User: Which surface of the arginine repressor does this minibinder cover?

Target: MSKAQPAGKDRRQQAILALVSRGSAHTQQDIAAALSRRGHRVTQATISRDIHELGLVRSGAGYRSTAALVRELVLSIEVVQPLAVIRTPPGTANLVARRIDEASLPGVAGTVAGDDTIIAVLRQPGASRSLKELLQSGD

Starting binder: HRRLEIYVSLRDADPEEIRILARAVAFIAGRGSPPDFEIYIDPRSNEEGERVFREALREALDDARRR

A model of the two together, with the target as the first chain:
């Protein structure tokens, strides 16, 4: 078998993302049922790996992307160069700061996250736009 | 007795940027005196910069106490 089969995995993972975007992925059983209707019979271990690879987390009512969750957690962004001060709900600053770090924005030199506050060091004024796009944009 | 957890990411910060980050930590931590915080440096952070950061943090915390 010399051909890779990425198309089957791609279609499966796209089906999972579609279910999540509609708000219909409440449990792994929901995901399994939706995949079965599309002809994908997979183990729970495969579903768990797909969830991890897609950046999905269980949050209250069901599975959501971490990017979408982070956008809900940013309460404000105030820029006083060279600092951006980002406010979040208590206990969630670390999650938001990790999103910033993983994005590797070239204008952001580093971050400090407390309980409800993140301070990011900006290398130039334009970096604040990239930071705001990351944290407040749908893409 | 909850301690304030402070998470720091240094990525590719240069020494001056690291000093700014250290002062930011001291500012956040200084709101709860005496020390009632823990600092966690992201393990993917610049390892060379971590040494500079810890030095700068010690100095920034010492300065805050002298005030």

Advisor: It covers an exposed strand edge and the hydrophobic sheet face beside it. The binder's first strand pairs with target Thr111 and Ala113, while its first helix lies across target Val112, Ile119 and Val121. The target's charged Asp101 and Arg123 flank the site. All structures and binding outcomes here are computational estimates, and none has been measured.

User: With the starting design as the baseline, what do the binder replacements E5M, E17Q and I28K do?

Advisor: Their predicted effect is negative. Binder Gln17 loses glutamate's salt bridge to target Arg123. Binder Lys28 trades packing against target Ile119 for a hydrogen bond to Thr117, and brings a positive charge near target Arg87. Either change could contribute.

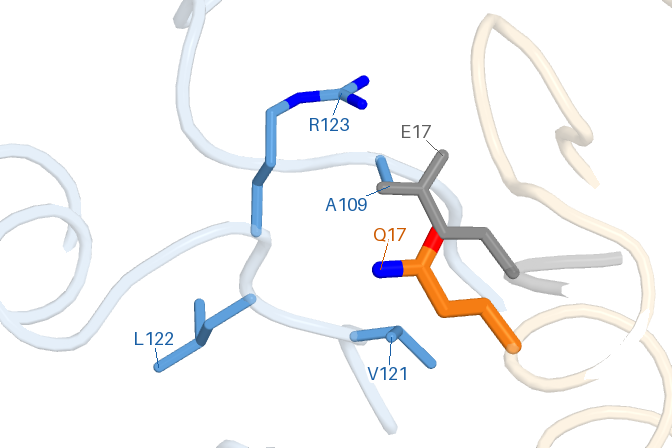
E17Q beside target Val121 and Arg123, with the old side chain gray, the new one orange and target residues blue. Dashes in these pictures mark polar contacts in a single prediction; some don't hold up in repeat predictions, and the text doesn't count them.

User: What about R11Q, A13E and D42N?

Advisor: The predicted effect is strongly negative, with no reliable bound arrangement. In the baseline, binder Ala13 rests against target Ala109, where a larger, charged glutamate may fit poorly, though the three replacements cannot be separated.

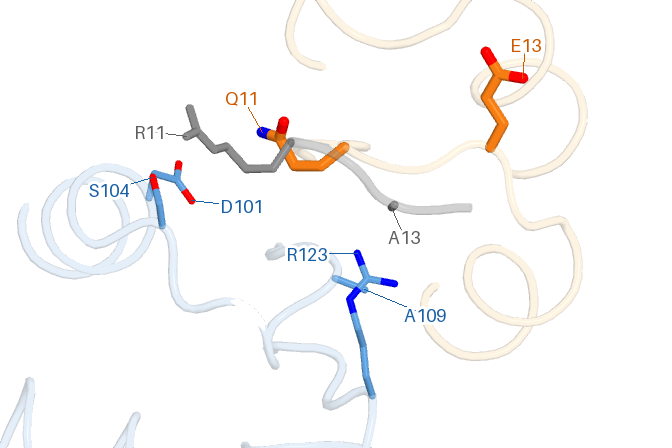
R11Q and A13E near target Asp101, Ser104, Ala109 and Arg123.

User: How does a candidate with L10I, E17T and I20P fare?

Advisor: It has a strongly negative predicted effect and cannot be placed with confidence. Threonine cannot keep the salt bridge to target Arg123, and proline probably distorts the helix where binder Ile20 meets target Val121.

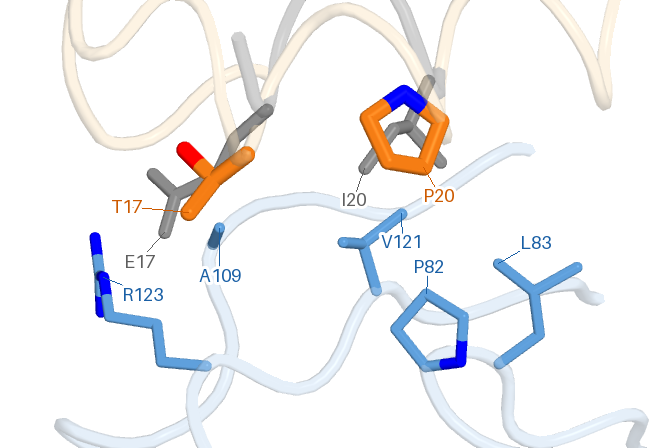
E17T and I20P near target Leu83, Val121 and Arg123.

User: And E5P, Y7P and D42S?

Advisor: Strongly negative in the prediction, which finds no convincing complex. Binder Tyr7 shares a backbone hydrogen bond with target Ala113. Proline lacks an amide hydrogen and restricts the backbone, so at position 7 it plausibly disrupts strand pairing.

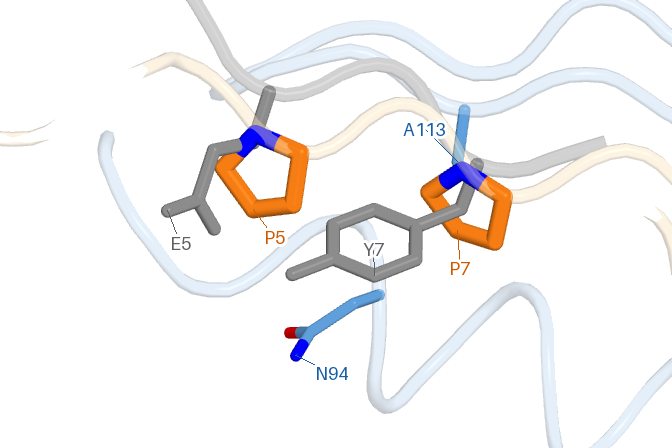
Y7P and E5P beside target Asn94 and Ala113.

User: What happens with R2Y, Y7Q and L21K?

Advisor: The predicted effect is sharply negative, and the binder's position becomes uncertain. Binder Leu21 sits against target Gly110, Thr111, Val112 and Val121, where burying a charge is likely costly. Glutamine also removes the ring that lies against target Asn94.

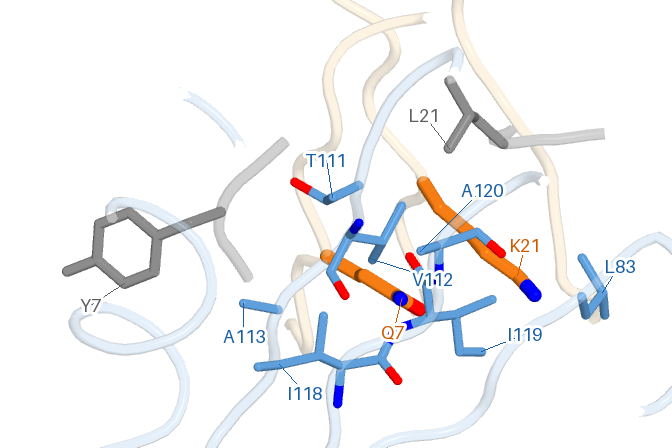
L21K and Y7Q laid onto the earlier design's pose, near target Thr111, Val112, Ala113 and Ile119.

User: Suppose the replacements are Y7H, S9K and L10E?

Advisor: The effect is predicted to be strongly negative, without a dependable pose. Binder Ser9 hydrogen-bonds to target Asp101 while its backbone pairs with Thr111. Lysine complements the aspartate's charge but may be too long, and the neighboring replacements could also disturb the strand.

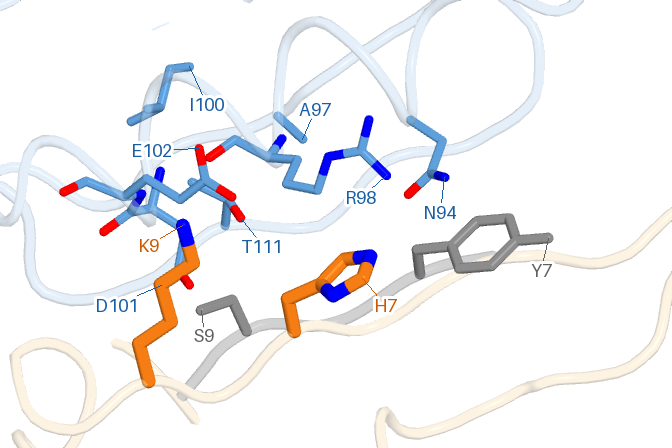
Y7H and S9K laid onto the earlier design's pose, near target Asn94, Asp101 and Thr111.

User: What do L4I, I20V and I28V give?

Advisor: A large negative predicted effect, with no trustworthy placement. Binder Leu4, Ile20 and Ile28 touch target Asp115, Val121 and Ile119, respectively. The replacements remain hydrophobic, but the shorter valines may leave gaps between helix and sheet.

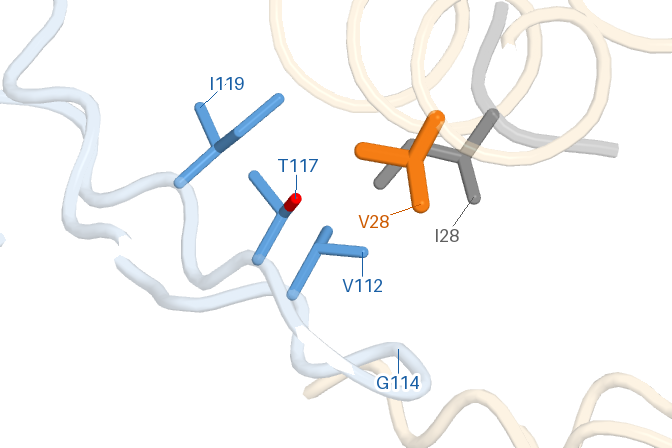
I28V near target Val112, Thr117 and Ile119.

User: How about S9L with A24L?

Advisor: The predicted effect is strongly negative here too, and no clear complex emerges. Leucine cannot make serine's side-chain hydrogen bond to target Asp101. Binder Ala24 already reaches target Ile119, so extra bulk there may push the helix away.

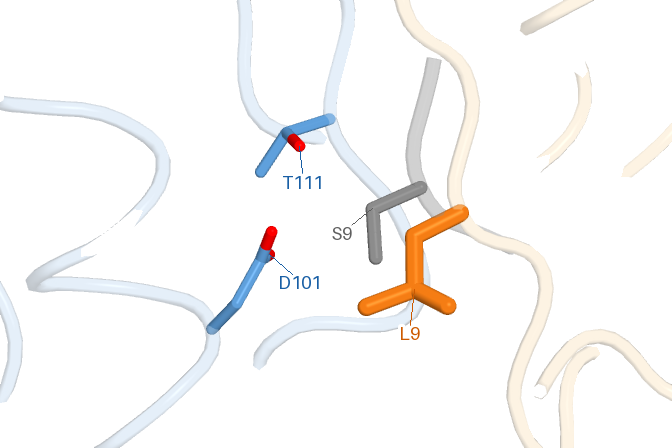
S9L beside target Asp101 and Thr111.

User: And S9T with I28K?

Advisor: This pair is strongly negative in the prediction, leaving the docking unresolved. Threonine keeps a hydroxyl, but its methyl may crowd the space by target Asp101. Lysine again replaces the hydrophobic partner of target Ile119, so threonine alone cannot be blamed.

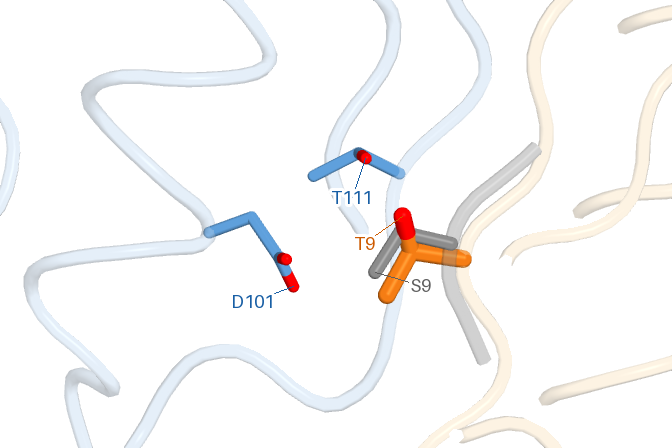
S9T beside target Asp101 and Thr111.

User: What follows from Y7F and R44K?

Advisor: The predicted effect is positive, and this candidate becomes the baseline. Binder Phe7 keeps both the contact with target Asn94 and the backbone bond to Ala113, suggesting that tyrosine's hydroxyl is dispensable. Binder Arg44 only grazes target Asp101, and Lys44 has no consistent partner. Elsewhere, binder Arg31 gains a hydrogen bond to target Thr117, which may help.

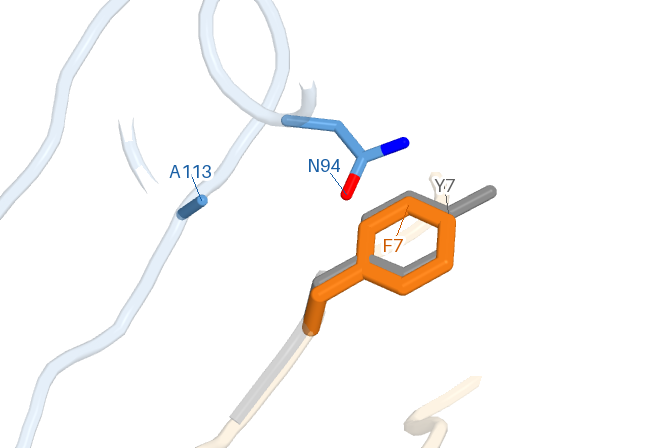
Y7F beside target Asn94 and Ala113.

User: On that baseline, what do D12G, A13P and I20L do?

Advisor: Their predicted effect is strongly negative, with no credible bound pose. Glycine removes binder Asp12's salt bridge to target Arg123 and may loosen the loop, while leucine changes the shape facing target Val121. Which replacement matters most is unclear.

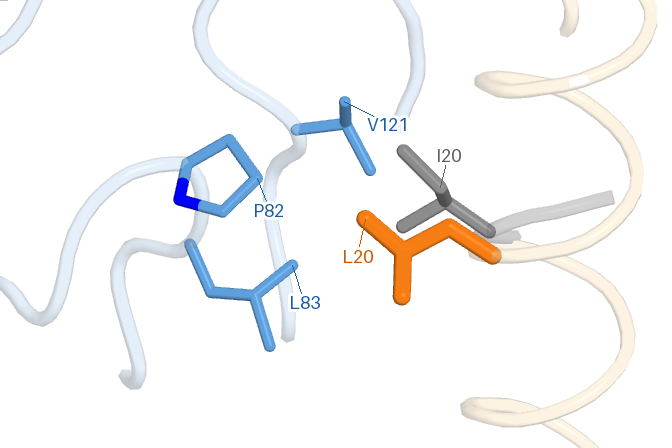
I20L near target Pro82, Leu83 and Val121.

User: What about L4I, L10F and V25I?

Advisor: The prediction shows a large negative effect. Binder Ile4 loses most of the contact with target Asp115, Phe10 only skims the target, and Ile25 still meets target Val112. Binder Asp12 loses its salt bridge to target Arg123, and binder Ala13 its contact with target Ala109, hinting that added bulk shifts the loop.

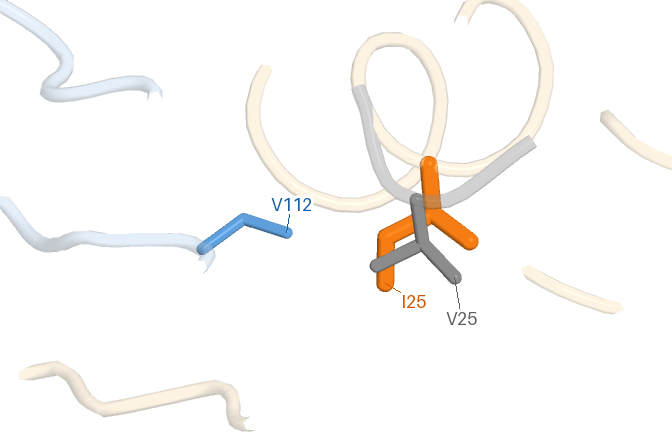
V25I beside target Val112.

User: How do F7N, S9M and I20L compare?

Advisor: They are predicted to have a strongly negative effect. Strand pairing survives, but binder Asn7 loses the packing against target Asn94, and Met9 touches target Asp101 without hydrogen-bonding to it. Binder Leu20 still meets target Val121, while binder Arg31 loses its bond to target Thr117. Backbone pairing apparently needs side-chain support.

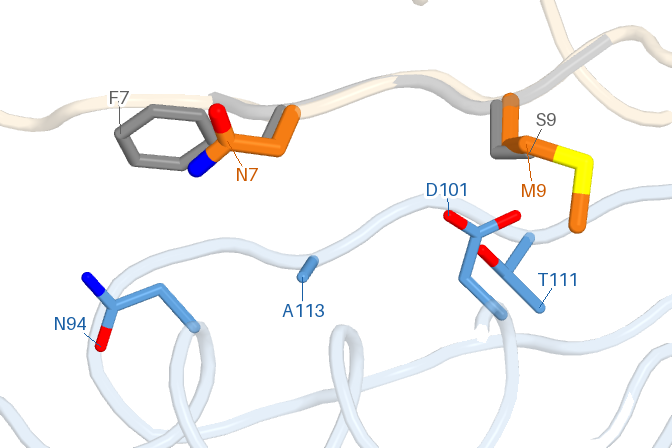
F7N and S9M near target Asn94, Asp101, Thr111 and Ala113.

User: And a candidate with A13V, F27M and I28V?

Advisor: Its predicted effect is strongly negative, and its placement is unreliable. Binder Ile28 covers target Val112 and Ile119 in the baseline, and valine may fall short of them. Both candidates with I28V fare badly, although each carries other replacements.

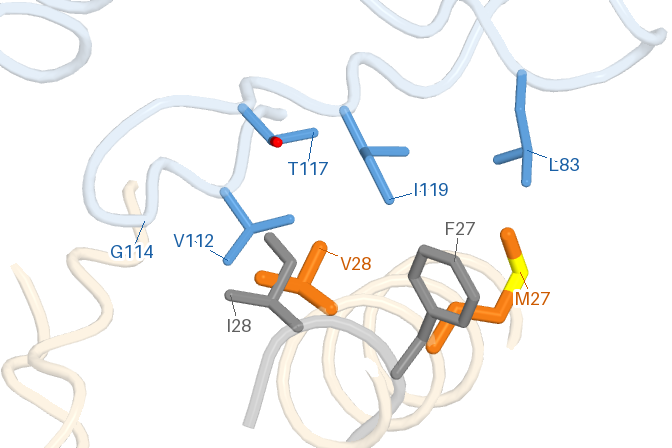
I28V and F27M near target Leu83, Val112 and Ile119.

User: What comes of R11H, D42S and R58A?

Advisor: The predicted effect is about neutral, so the baseline stays. Binder His11 exchanges arginine's contact with target Ser104 for a hydrogen bond to the Val108 backbone. Binder Ser42 replaces a like-charge encounter with target Asp101 by a hydrogen bond, and position 58 has no lasting target contact. These changes look helpful, so the contacts do not explain the result.

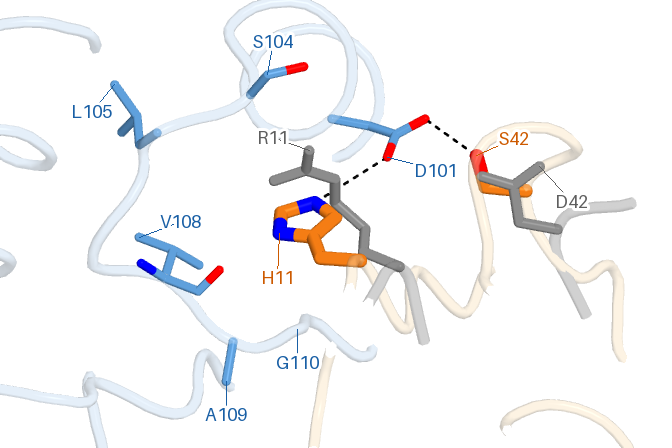
R11H and D42S near target Asp101, Ser104 and Val108.

User: What about E17K and F27Y?

Advisor: Negative, according to the prediction. Binder Lys17 still lies against target Ala109 and Val121, but reversing the charge removes the salt bridge to Arg123, a likely cause. Binder Asp12 also loses its backbone bond to that arginine, while either ring at position 27 only brushes target Ile119.

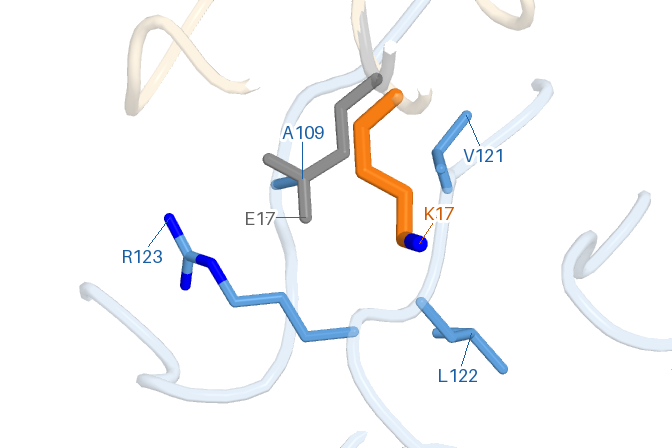
E17K near target Ala109, Val121 and Arg123.

User: What do E5P, R11N and A13P do?

Advisor: They have a positive predicted effect, and all three enter the baseline. Where binder Arg11 leans on target Ser104, Asn11 hydrogen-bonds to the backbone of target Leu105 and Val108, and its own backbone bonds to target Ala109 and Arg123. The short amide seems well suited to this loop, perhaps outweighing the loss of binder Asp12's salt bridge. The prolines make little contact but may stiffen the binder, so no single replacement can take the credit.

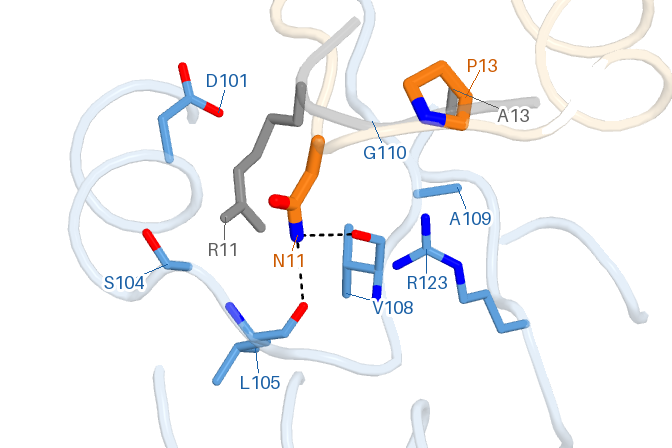
R11N and A13P near target Leu105, Val108, Ala109 and Arg123.

User: How does E17Y with L21K fare?

Advisor: The predicted effect is strongly negative. Binder Tyr17 rests against target Arg123 without glutamate's charge pairing. Binder Lys21 bonds to the backbone of target Ala109, but that probably fails to repay placing a charge by Val112 and Val121. Binder Ser9 also loses its hold on target Asp101.

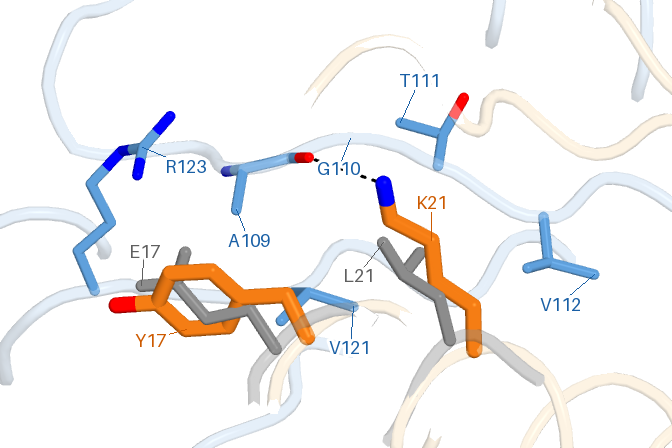
L21K and E17Y near target Ala109, Val112, Val121 and Arg123.

User: And G32A, I41F and D42S?

Advisor: The effect is positive in the prediction, making this the new baseline. Binder Ser42 hydrogen-bonds to target Asp101, removing a likely repulsion, and binder Phe7 shifts from target Asn94 onto Ala97, Arg98 and Asp101. Binder Ala32 and Phe41 have no persistent target contacts but could support the fold. D42S also appears in the neutral candidate, so it may not suffice alone.

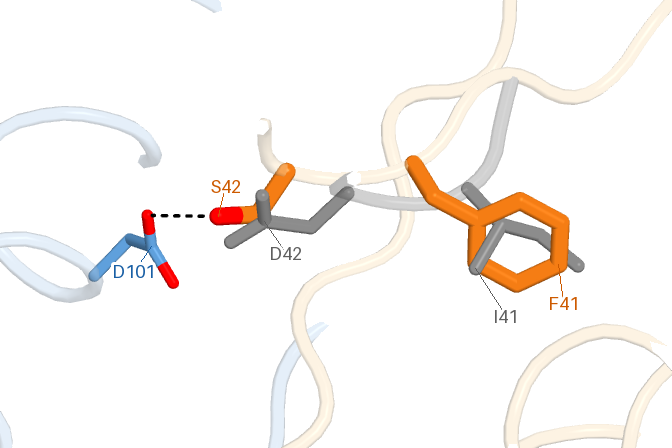
D42S and I41F with target Asp101.

User: Which design is best overall?

Advisor: This latest baseline, which carries E5P, Y7F, R11N, A13P, G32A, I41F, D42S and R44K. Their combined predicted effect is strongly positive relative to the start, and the interface is modelled with confidence.

Final binder: HRRLPIFVSLNDPDPEEIRILARAVAFIAGRASPPDFEIYFSPKSNEEGERVFREALREALDDARRR

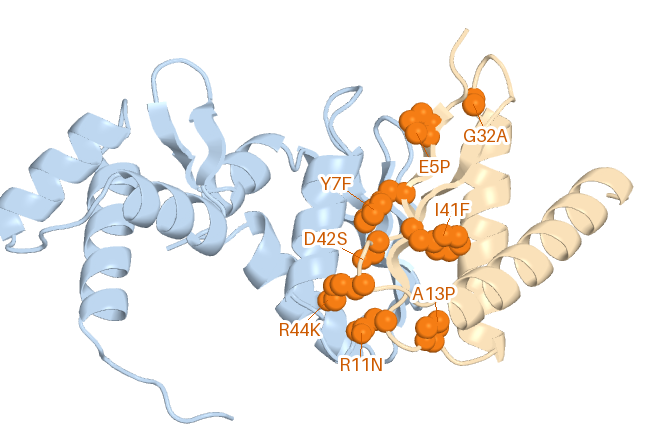
The whole final complex, with the target pale blue, the binder pale orange and side chains that differ from the start as orange spheres.

User: What does this target want from a binder?

Advisor: The predictions favor a strand paired with target Thr111 and Ala113, carrying an aromatic ring at binder position 7 and a small hydroxyl at 9, followed by asparagine at 11 to engage the target's backbone. On the binder's helix, they favor hydrophobic Ile20, Leu21, Val25 and Ile28, with a small Ala24, over target Val112, Ile119 and Val121. At the margins, they favor binder Glu17 opposite target Arg123 and a neutral hydrogen-bond donor at binder position 42 beside target Asp101.

Because the replacements come in groups, individual preferences are inferences. The predictions weigh against proline at binder positions 7 and 20, although it is accommodated at 5 and 13. They also disfavor lysine at 21 or 28, shorter side chains at 20 and 28, extra bulk at 9 or 24, and losing the negative charge at 17.